# Nanobody swaps against a Bacteroidota sorting domain protein

The target was a secretion system C-terminal sorting domain-containing protein from Bacteroidota.

Target sequence: MSTAISVYPNPFDHFIQIELTCAENRDCIILLADLKDNRIIRMLGAGLEKGVNKIPLDDLQSLQLGEYQLDIKDPTGESIYETMLIKQ

Starting nanobody, numbered sequentially along the chain: QVQLQESGGGLVQPGGSLRLSCAASGFTLSDYVMYWVRQAPEKGLEWVSTIWLGSGRTYYKDSVKGRFTVSRDNAKNTLYLQMNSLKPEDAAQYYCAKLGYVSRKIRDDGYSRGQGTQVTVSS

A model of the two together, with the target as the first chain:
Amino acid sequence: MSTAISVYPNPFDHFIQIELTCAENRDCIILLADLKDNRIIRMLGAGLEKGVNKIPLDDLQSLQLGEYQLDIKDPTGESIYETMLIKQ
Amino acid sequence: QVQLQESGGGLVQPGGSLRLSCAASGFTLSDYVMYWVRQAPEKGLEWVSTIWLGSGRTYYKDSVKGRFTVSRDNAKNTLYLQMNSLKPEDAAQYYCAKLGYVSRKIRDDGYSRGQGTQVTVSS
């Protein structure tokens, strides 16, 4: 039923850790986009298992400084979680 | 090397039909989540449809449900979008996209999108 989500660090430099604690197996879409121009940085399907899921987004060191949007959506496109992250 | 090539776009009258194709190479389509997205002039990318890896569960934007059908032919490694009852608001550049996939056991975060095919609906 519920999924607890924690995203860190913020600000970030070279990676973002997404921690999702799920009551049951579920699928989601993870989208990281540059807020300046809405350019897609990462877009992934994720197969989450019951319990704690740790999903790193790596290799982010070359991103321009600024604001990024992280969206986590169910497969129908409904947003489950969204947050703004700052690249430093 | 991952490649996606869309085709099948064109000019159609309102109410007409088109079938878009997306030929994939460098990866197996059924191992990945695939999207159809579209972009009209001066608008951002808009999600249209999803087909999930494995058994191929499908999802659709509300405005296209009942009119559009996403499918794939694994023997040809090709993704399709059947578009029926086309409306002027469906006019856009259509792209197929391979998403990355992540689970506790699998991590492949490579995202790829083709160059697109144009759909024009004369009203």
């Amino acid at each position: 039923m519920s999924t607890a989500i924690s995203v860190y660090p913020n600000p970030f430099d070279h990676f973002i850790q997404i921690e999702l604690t799920c009551a049951e197996n579920r699928d989601c879409i993870i989208l990281l986009a540059d807020l300046k121009d809405n350019r897609i940085i990462r877009m992934l399907g994720a197969g989450l298992e019951k319990g704690v899921n740790k999903i790193p987004l790596d290799d982010l060191q070359s991103l321009q400084l600024g604001e990024y949007q992280l969206d986590i959506k169910d497969p129908t496109g409904e947003s489950i979680y969204e947050t703004m992250l700052i690249k430093q | 090397q991952v490649q996606l090539q869309e085709s099948g776009g064109g000019l159609v009258q309102p109410g007409g039909s088109l079938r878009l194709s997306c030929a994939a190479s460098g990866f197996t389509l059924s191992d990945y989540v695939m999207y159809w997205v579209r972009q009209a002039p001066e608008k951002g990318l808009e999600w249209v449809s999803t087909i999930w890896l494995g058994s191929g569960r499908t999802y659709y934007k509300d405005s296209v449900k009942g009119r559009f059908t996403v499918s794939r032919d694994n023997a040809k490694n090709t993704l399709y979008l059947q578009m029926n009852s086309l409306k002027p608001e469906d006019a856009a550049q259509y792209y197929c996209a391979k998403l990355g996939y992540v689970s506790r056991k699998i991590r492949d975060d490579g995202y790829s999108r083709g160059q697109g095919t144009q759909v024009t609906v004369s009203s």

Nothing was measured in a lab: every structure and outcome here was a computed prediction.

## Step 1: Y59W+D109E

Binder Y59 in CDR2 rested on target P75 and T76, while D109 in CDR3 formed a salt bridge with target R42. Judged against the start, the variant's predicted hold was firmer, and it became the baseline.

W59 covered the same loop, perhaps more fully. E109 kept the bridge and reached target L44, despite nearing the like-charged D58, and binder R107 gained a hydrogen bond to target P56's backbone. Neither swap was tested alone.

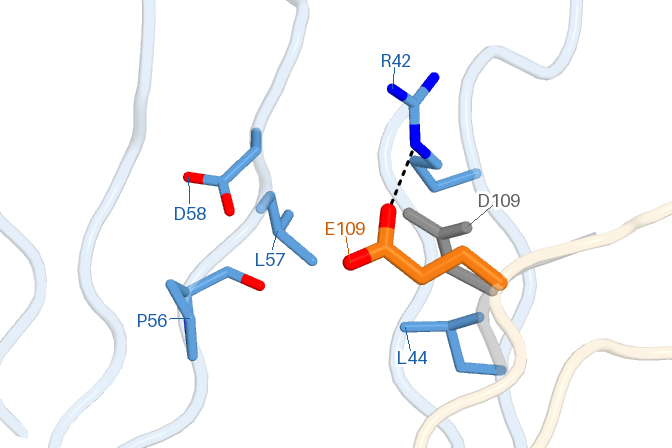
D109E beside target R42, L44 and D58, with the old side chain gray, the new one orange and target residues blue. Throughout, dashed lines are the polar contacts of just the one model drawn; the text counts only contacts that most of the models share.

## Step 2: G100M

Binder G100 in CDR3 paired backbone to backbone with target M43 and G45. G100M likely made a far poorer binder than the baseline.

No reliable complex emerged. Such close pairing probably left no room for a side chain.

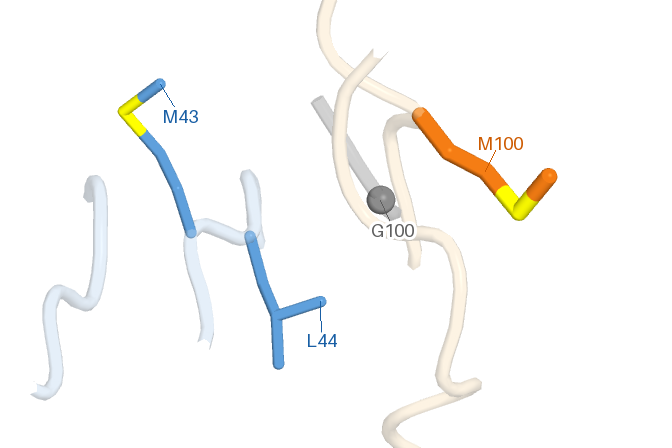
G100M beside target M43 and L44.

## Step 3: V33I+R107K

Binder V33 in CDR1 grazed target G45, and R107 in CDR3 lay against target P56, bonding to its backbone. In the model, the pair appeared to leave binding much worse.

I33 settled onto target G45, but K107 had no lasting contact, and some packing on target L44 and I40 disappeared. The extra bulk may have displaced CDR3.

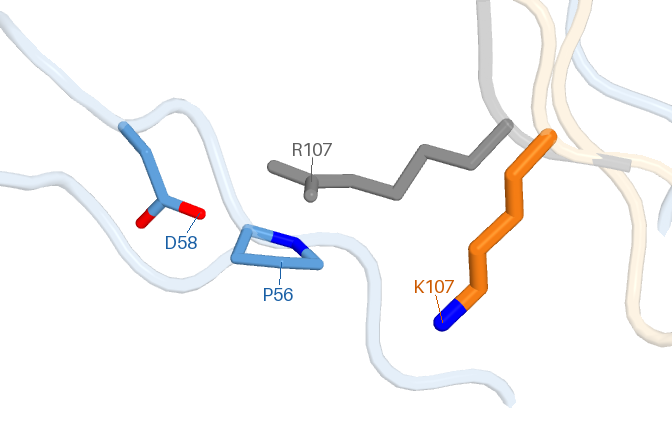
R107K near target P56 and D58.

## Step 4: V102N+S103H

In CDR3, V102 shared backbone hydrogen bonds with target G45 and G47 and touched A46 and I55. Binder S103 leaned on target G47. With both swaps introduced, predicted binding was greatly weakened.

The nanobody could not be placed with confidence. Polar asparagine plausibly suited the greasy patch poorly, though histidine could also have interfered.

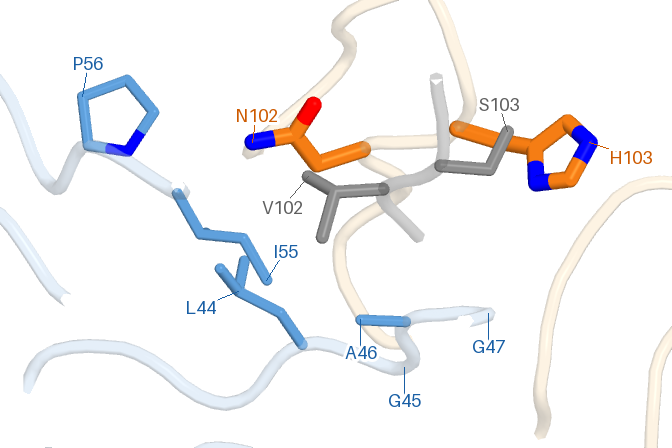
V102N+S103H beside target G45, A46, G47 and I55.

## Step 5: Y101H+D108T

In CDR3, Y101 covered target G45 and A46 and hydrogen-bonded to the G47 backbone, while binder D108 only brushed target L44. The variant was expected to bind far more weakly than the baseline.

Its docking was uncertain. Histidine may have been too small to replace tyrosine, but its effect was not isolated.

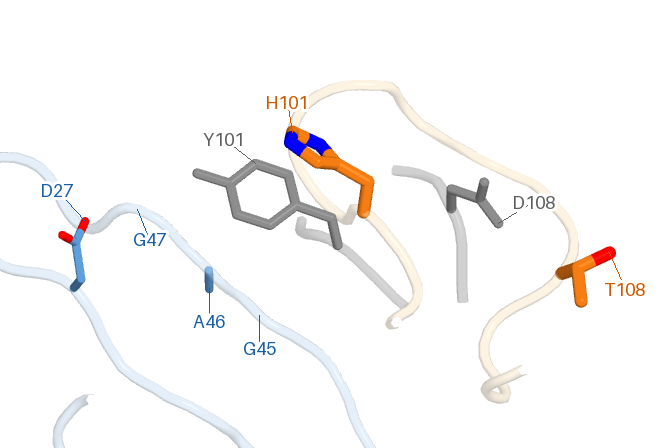
Y101H+D108T with target D27, G45, A46 and G47.

## Step 6: Y101F+E109S

Binder Y101 bonded to target G47, and binder E109 met target R42 and L44. For predicted binding, this pair was a setback.

F101 still covered target G45 and A46 but, lacking the hydroxyl, lost the hydrogen bond. S109 hardly reached its partners, and binder R107 lost its bond to target P56. Any of these losses could have mattered.

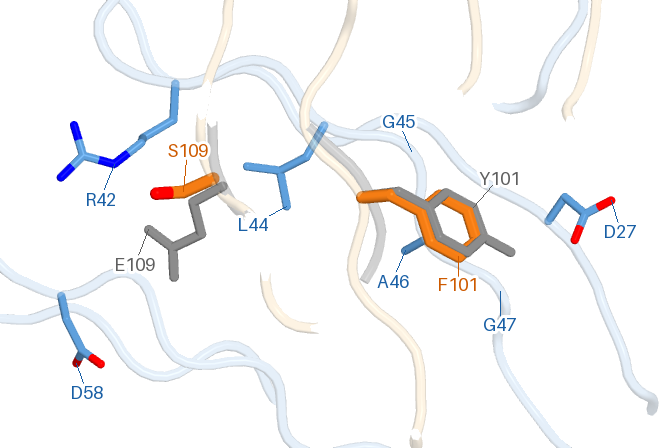
Y101F+E109S with target R42, L44, G45, A46 and G47.

## Step 7: L99F+Y111H

In CDR3, L99 sat against target M43 and L44, and Y111 against target I40 and M43. Compared with the baseline, the modelled grip was much looser.

F99 added target I29, while H111 let go of target I40. Crowding by phenylalanine or thinner hydrophobic cover from histidine might have been responsible.

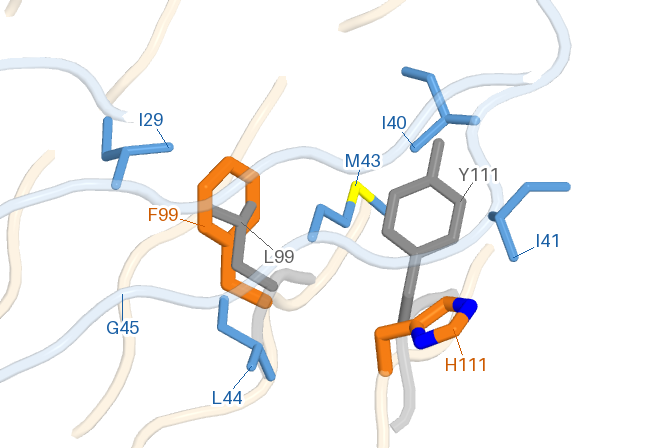
L99F+Y111H among target I29, I40, M43 and L44.

## Step 8: G100M+Y111M

Binder G100 paired with the target strand, and Y111 covered target I40 and M43. The likely result was a far poorer binder.

No dependable pose was found. G100M had done the same alone, so this said little about Y111M.

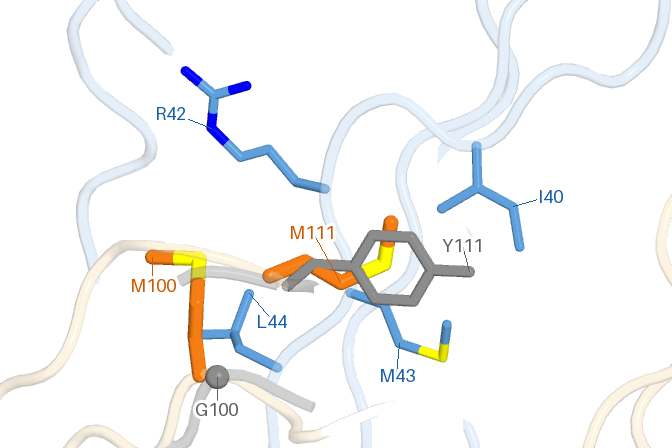
G100M+Y111M near target I40, R42, M43 and L44.

## Step 9: Y101F+E109N

Binder Y101 supplied a hydrogen bond to target G47, and E109 a salt bridge to target R42. In the model, these swaps left the nanobody much worse at binding.

The complex was too uncertain to interpret. Since step 6 shared Y101F, asparagine seemed less tolerated than serine at binder position 109 in that setting.

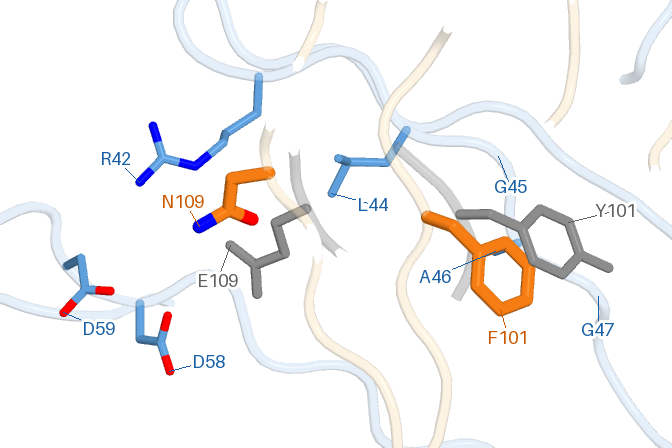
Y101F+E109N with target R42, L44, G47 and D58.

## Step 10: R107K

Binder R107 rested on target P56 and bonded to its backbone. When lysine was introduced, predicted binding weakened.

K107 still touched target P56 but traded the hydrogen bond for a salt bridge with target D58. Arginine's broad hydrogen-bonding head apparently offered more than charge alone. The larger drop in step 3 suggested that V33I had added harm there.

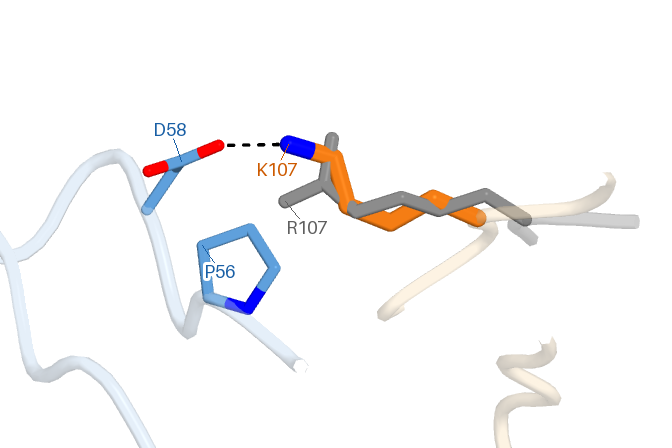
R107K beside target P56 and D58.

## Step 11: Y101N

Binder Y101 lay across target G45 and A46 and bonded to G47. This variant was predicted to bind far more weakly than the baseline.

N101 merely skimmed target L44 and G45. Despite small gains elsewhere, binder V102 lost its backbone pairing and its contact with target I55. The ring therefore probably helped seat its neighbor too.

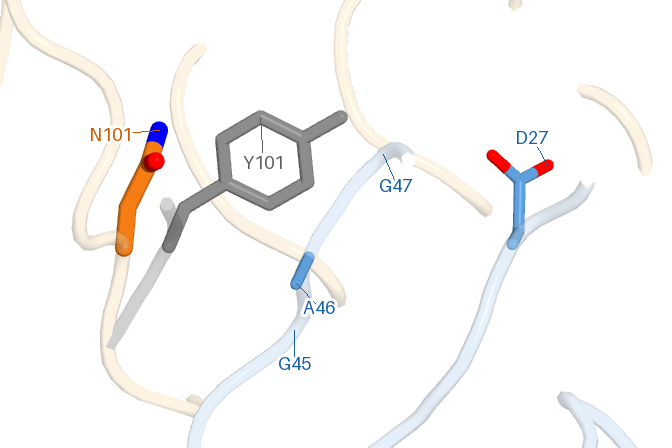
Y101N near target D27, G45, A46 and G47.

## Step 12: Y101D+Y111R

Binder Y101 covered target G45 and A46, and binder Y111 covered target I40 and M43. In computed binding, replacing both was a large move backward.

No trustworthy arrangement emerged. Both swaps brought charge to largely nonpolar surfaces, which was probably costly.

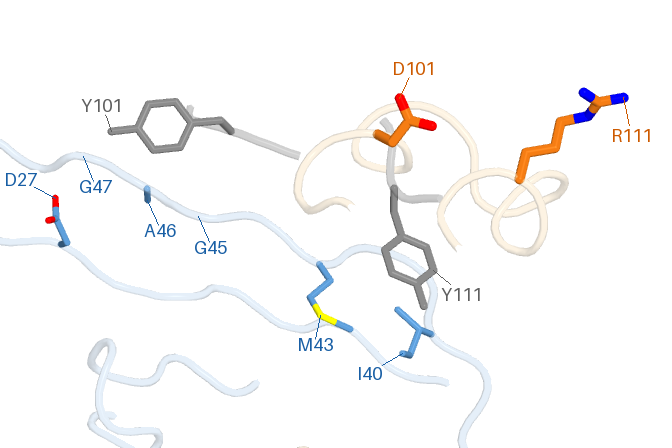
Y101D+Y111R laid onto the baseline's pose, with target D27, I40, M43 and G45.

## Step 13: V102I+R104G

Binder V102 paired with target G45 and G47, and R104 in CDR3 formed a salt bridge with target E49. Against the baseline, the predicted hold was looser.

I102 touched target L44 and I55 but lost the G47 bond, and binder G104 made no lasting contact. Frayed pairing, the missing bridge or a floppier loop could each have contributed.

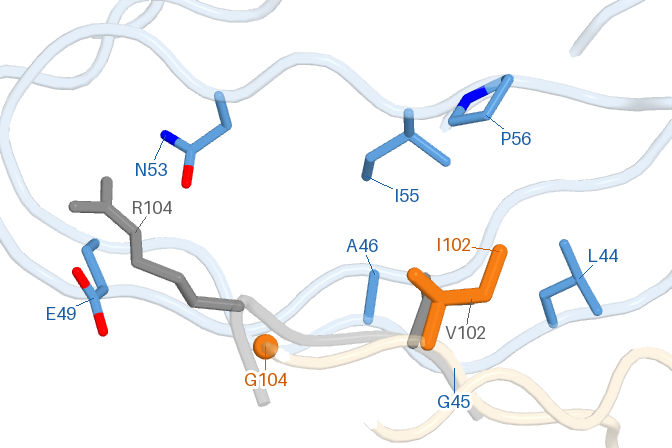
V102I+R104G with target L44, G45, E49 and I55.

## Step 14: V102Y+Y111I

Binder V102 nestled against target A46 and I55, and Y111 against target I40 and M43. Together the swaps likely gave a much poorer binder.

The model found no convincing placement. Tyrosine may have overfilled valine's niche, although the lost ring at binder position 111 was another candidate.

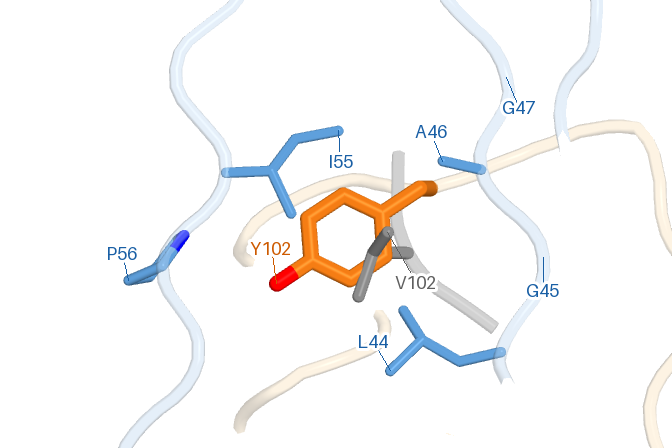
V102Y beside target L44, A46 and I55.

## Step 15: L99K+D108F

Binder L99 contacted target M43 and L44, and D108 grazed the latter. In the model, the pair appeared to make binding far worse.

The pose was unreliable. Burying lysine's charge in a hydrophobic patch was a plausible cause, but D108F could not be cleared.

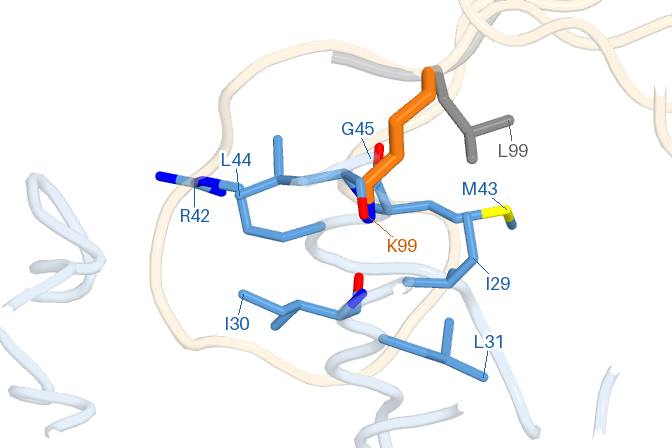
L99K laid onto the baseline's pose, among target I29, M43 and L44.

## Step 16: D108R

Binder D108 made only glancing contact with target L44. With arginine introduced, predicted binding improved greatly, and this became the baseline.

R108 itself still hardly touched the target. Binder W52, Y101 and V102 gained contact with target G45, G47 and L44 respectively, while binder E109 lost its salt bridge and packing. The contacts did not clearly explain the gain, though reversing the charge may have let CDR3 settle differently.

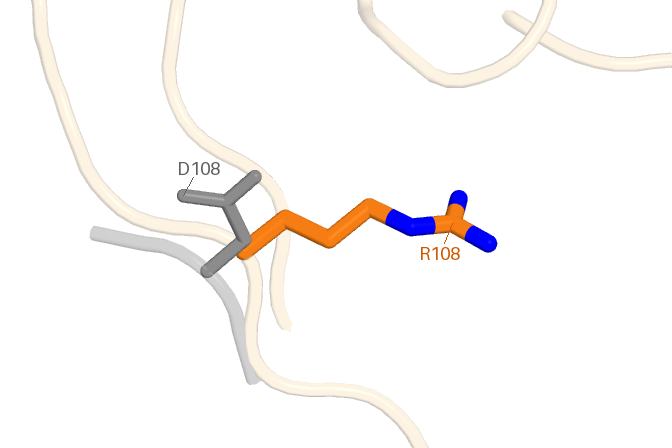
D108R, with no target residue close enough to draw.

## Step 17: R108P

Binder R108 sat at the fringe, just brushing target L44. The proline variant was expected to bind far more weakly than the baseline.

No well-defined complex resulted. Proline restricts the backbone and removes its amide hydrogen, so it may have distorted CDR3.

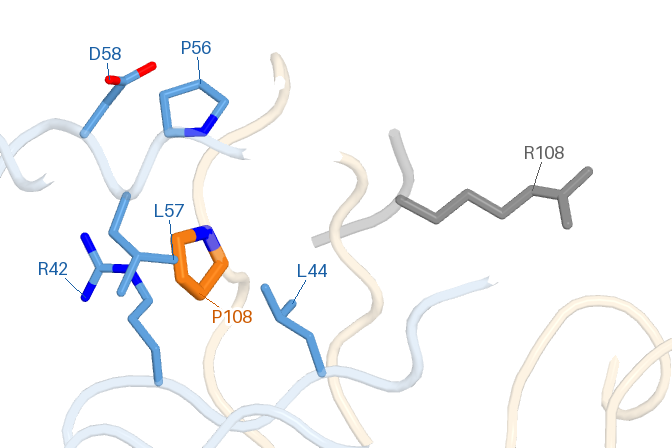
R108P laid onto the baseline's pose, near target R42, L44, P56 and D58.

## Step 18: Y35L+K105Y

Binder Y35 in CDR1 touched target I29 and M43, while K105 in CDR3 had no consistent partner. For predicted binding, the pair was an improvement and was kept.

L35 retained only target M43, Y105 grazed target E49, and binder framework residue W47 gained target G77. Some CDR3 packing was lost, so the contacts offered no clear explanation, and neither swap could be credited alone.

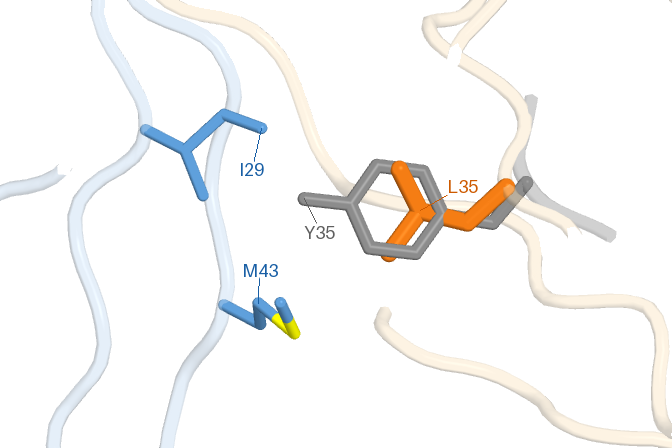
Y35L beside target I29 and M43.

## The best design: Y35L+Y59W+K105Y+D108R+D109E

Carrying the swaps from steps 1, 16 and 18, this design ranked far above the start and had a confidently predicted interface.

Final sequence: QVQLQESGGGLVQPGGSLRLSCAASGFTLSDYVMLWVRQAPEKGLEWVSTIWLGSGRTWYKDSVKGRFTVSRDNAKNTLYLQMNSLKPEDAAQYYCAKLGYVSRYIRREGYSRGQGTQVTVSS

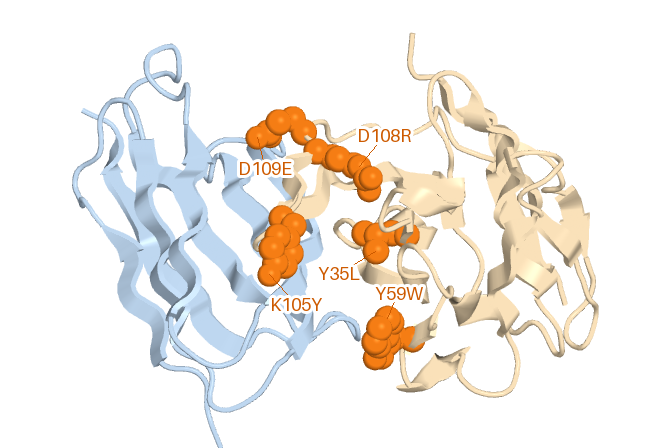
The whole final complex, with the target pale blue, the binder pale orange and side chains that differ from the start as orange spheres.

## What this target wanted

The predictions favored a CDR3 paired backbone to backbone with the target strand from M43 to G47. On the binder, that meant glycine at 100 for close approach, tyrosine at 101 for its ring and hydroxyl, and compact valine at 102. Binder L99 and Y111 covered the hydrophobic surface around target M43, although positions 99, 102 and 111 were only changed alongside other swaps.

Around that core, binder W47, W52 and W59 gathered on the target's P75 loop, binder R104 bridged to target E49, and binder R107 bonded to target P56. Arginine was strongly preferred to aspartate at binder position 108, whereas the salt bridge from 109 appeared dispensable.

On the binder, the predictions argued against bulk at 100, small polar residues at 101, lysine at 107 and proline at 108. Less directly, they disfavored charge at 99 or 111 and polar or oversized side chains at 102.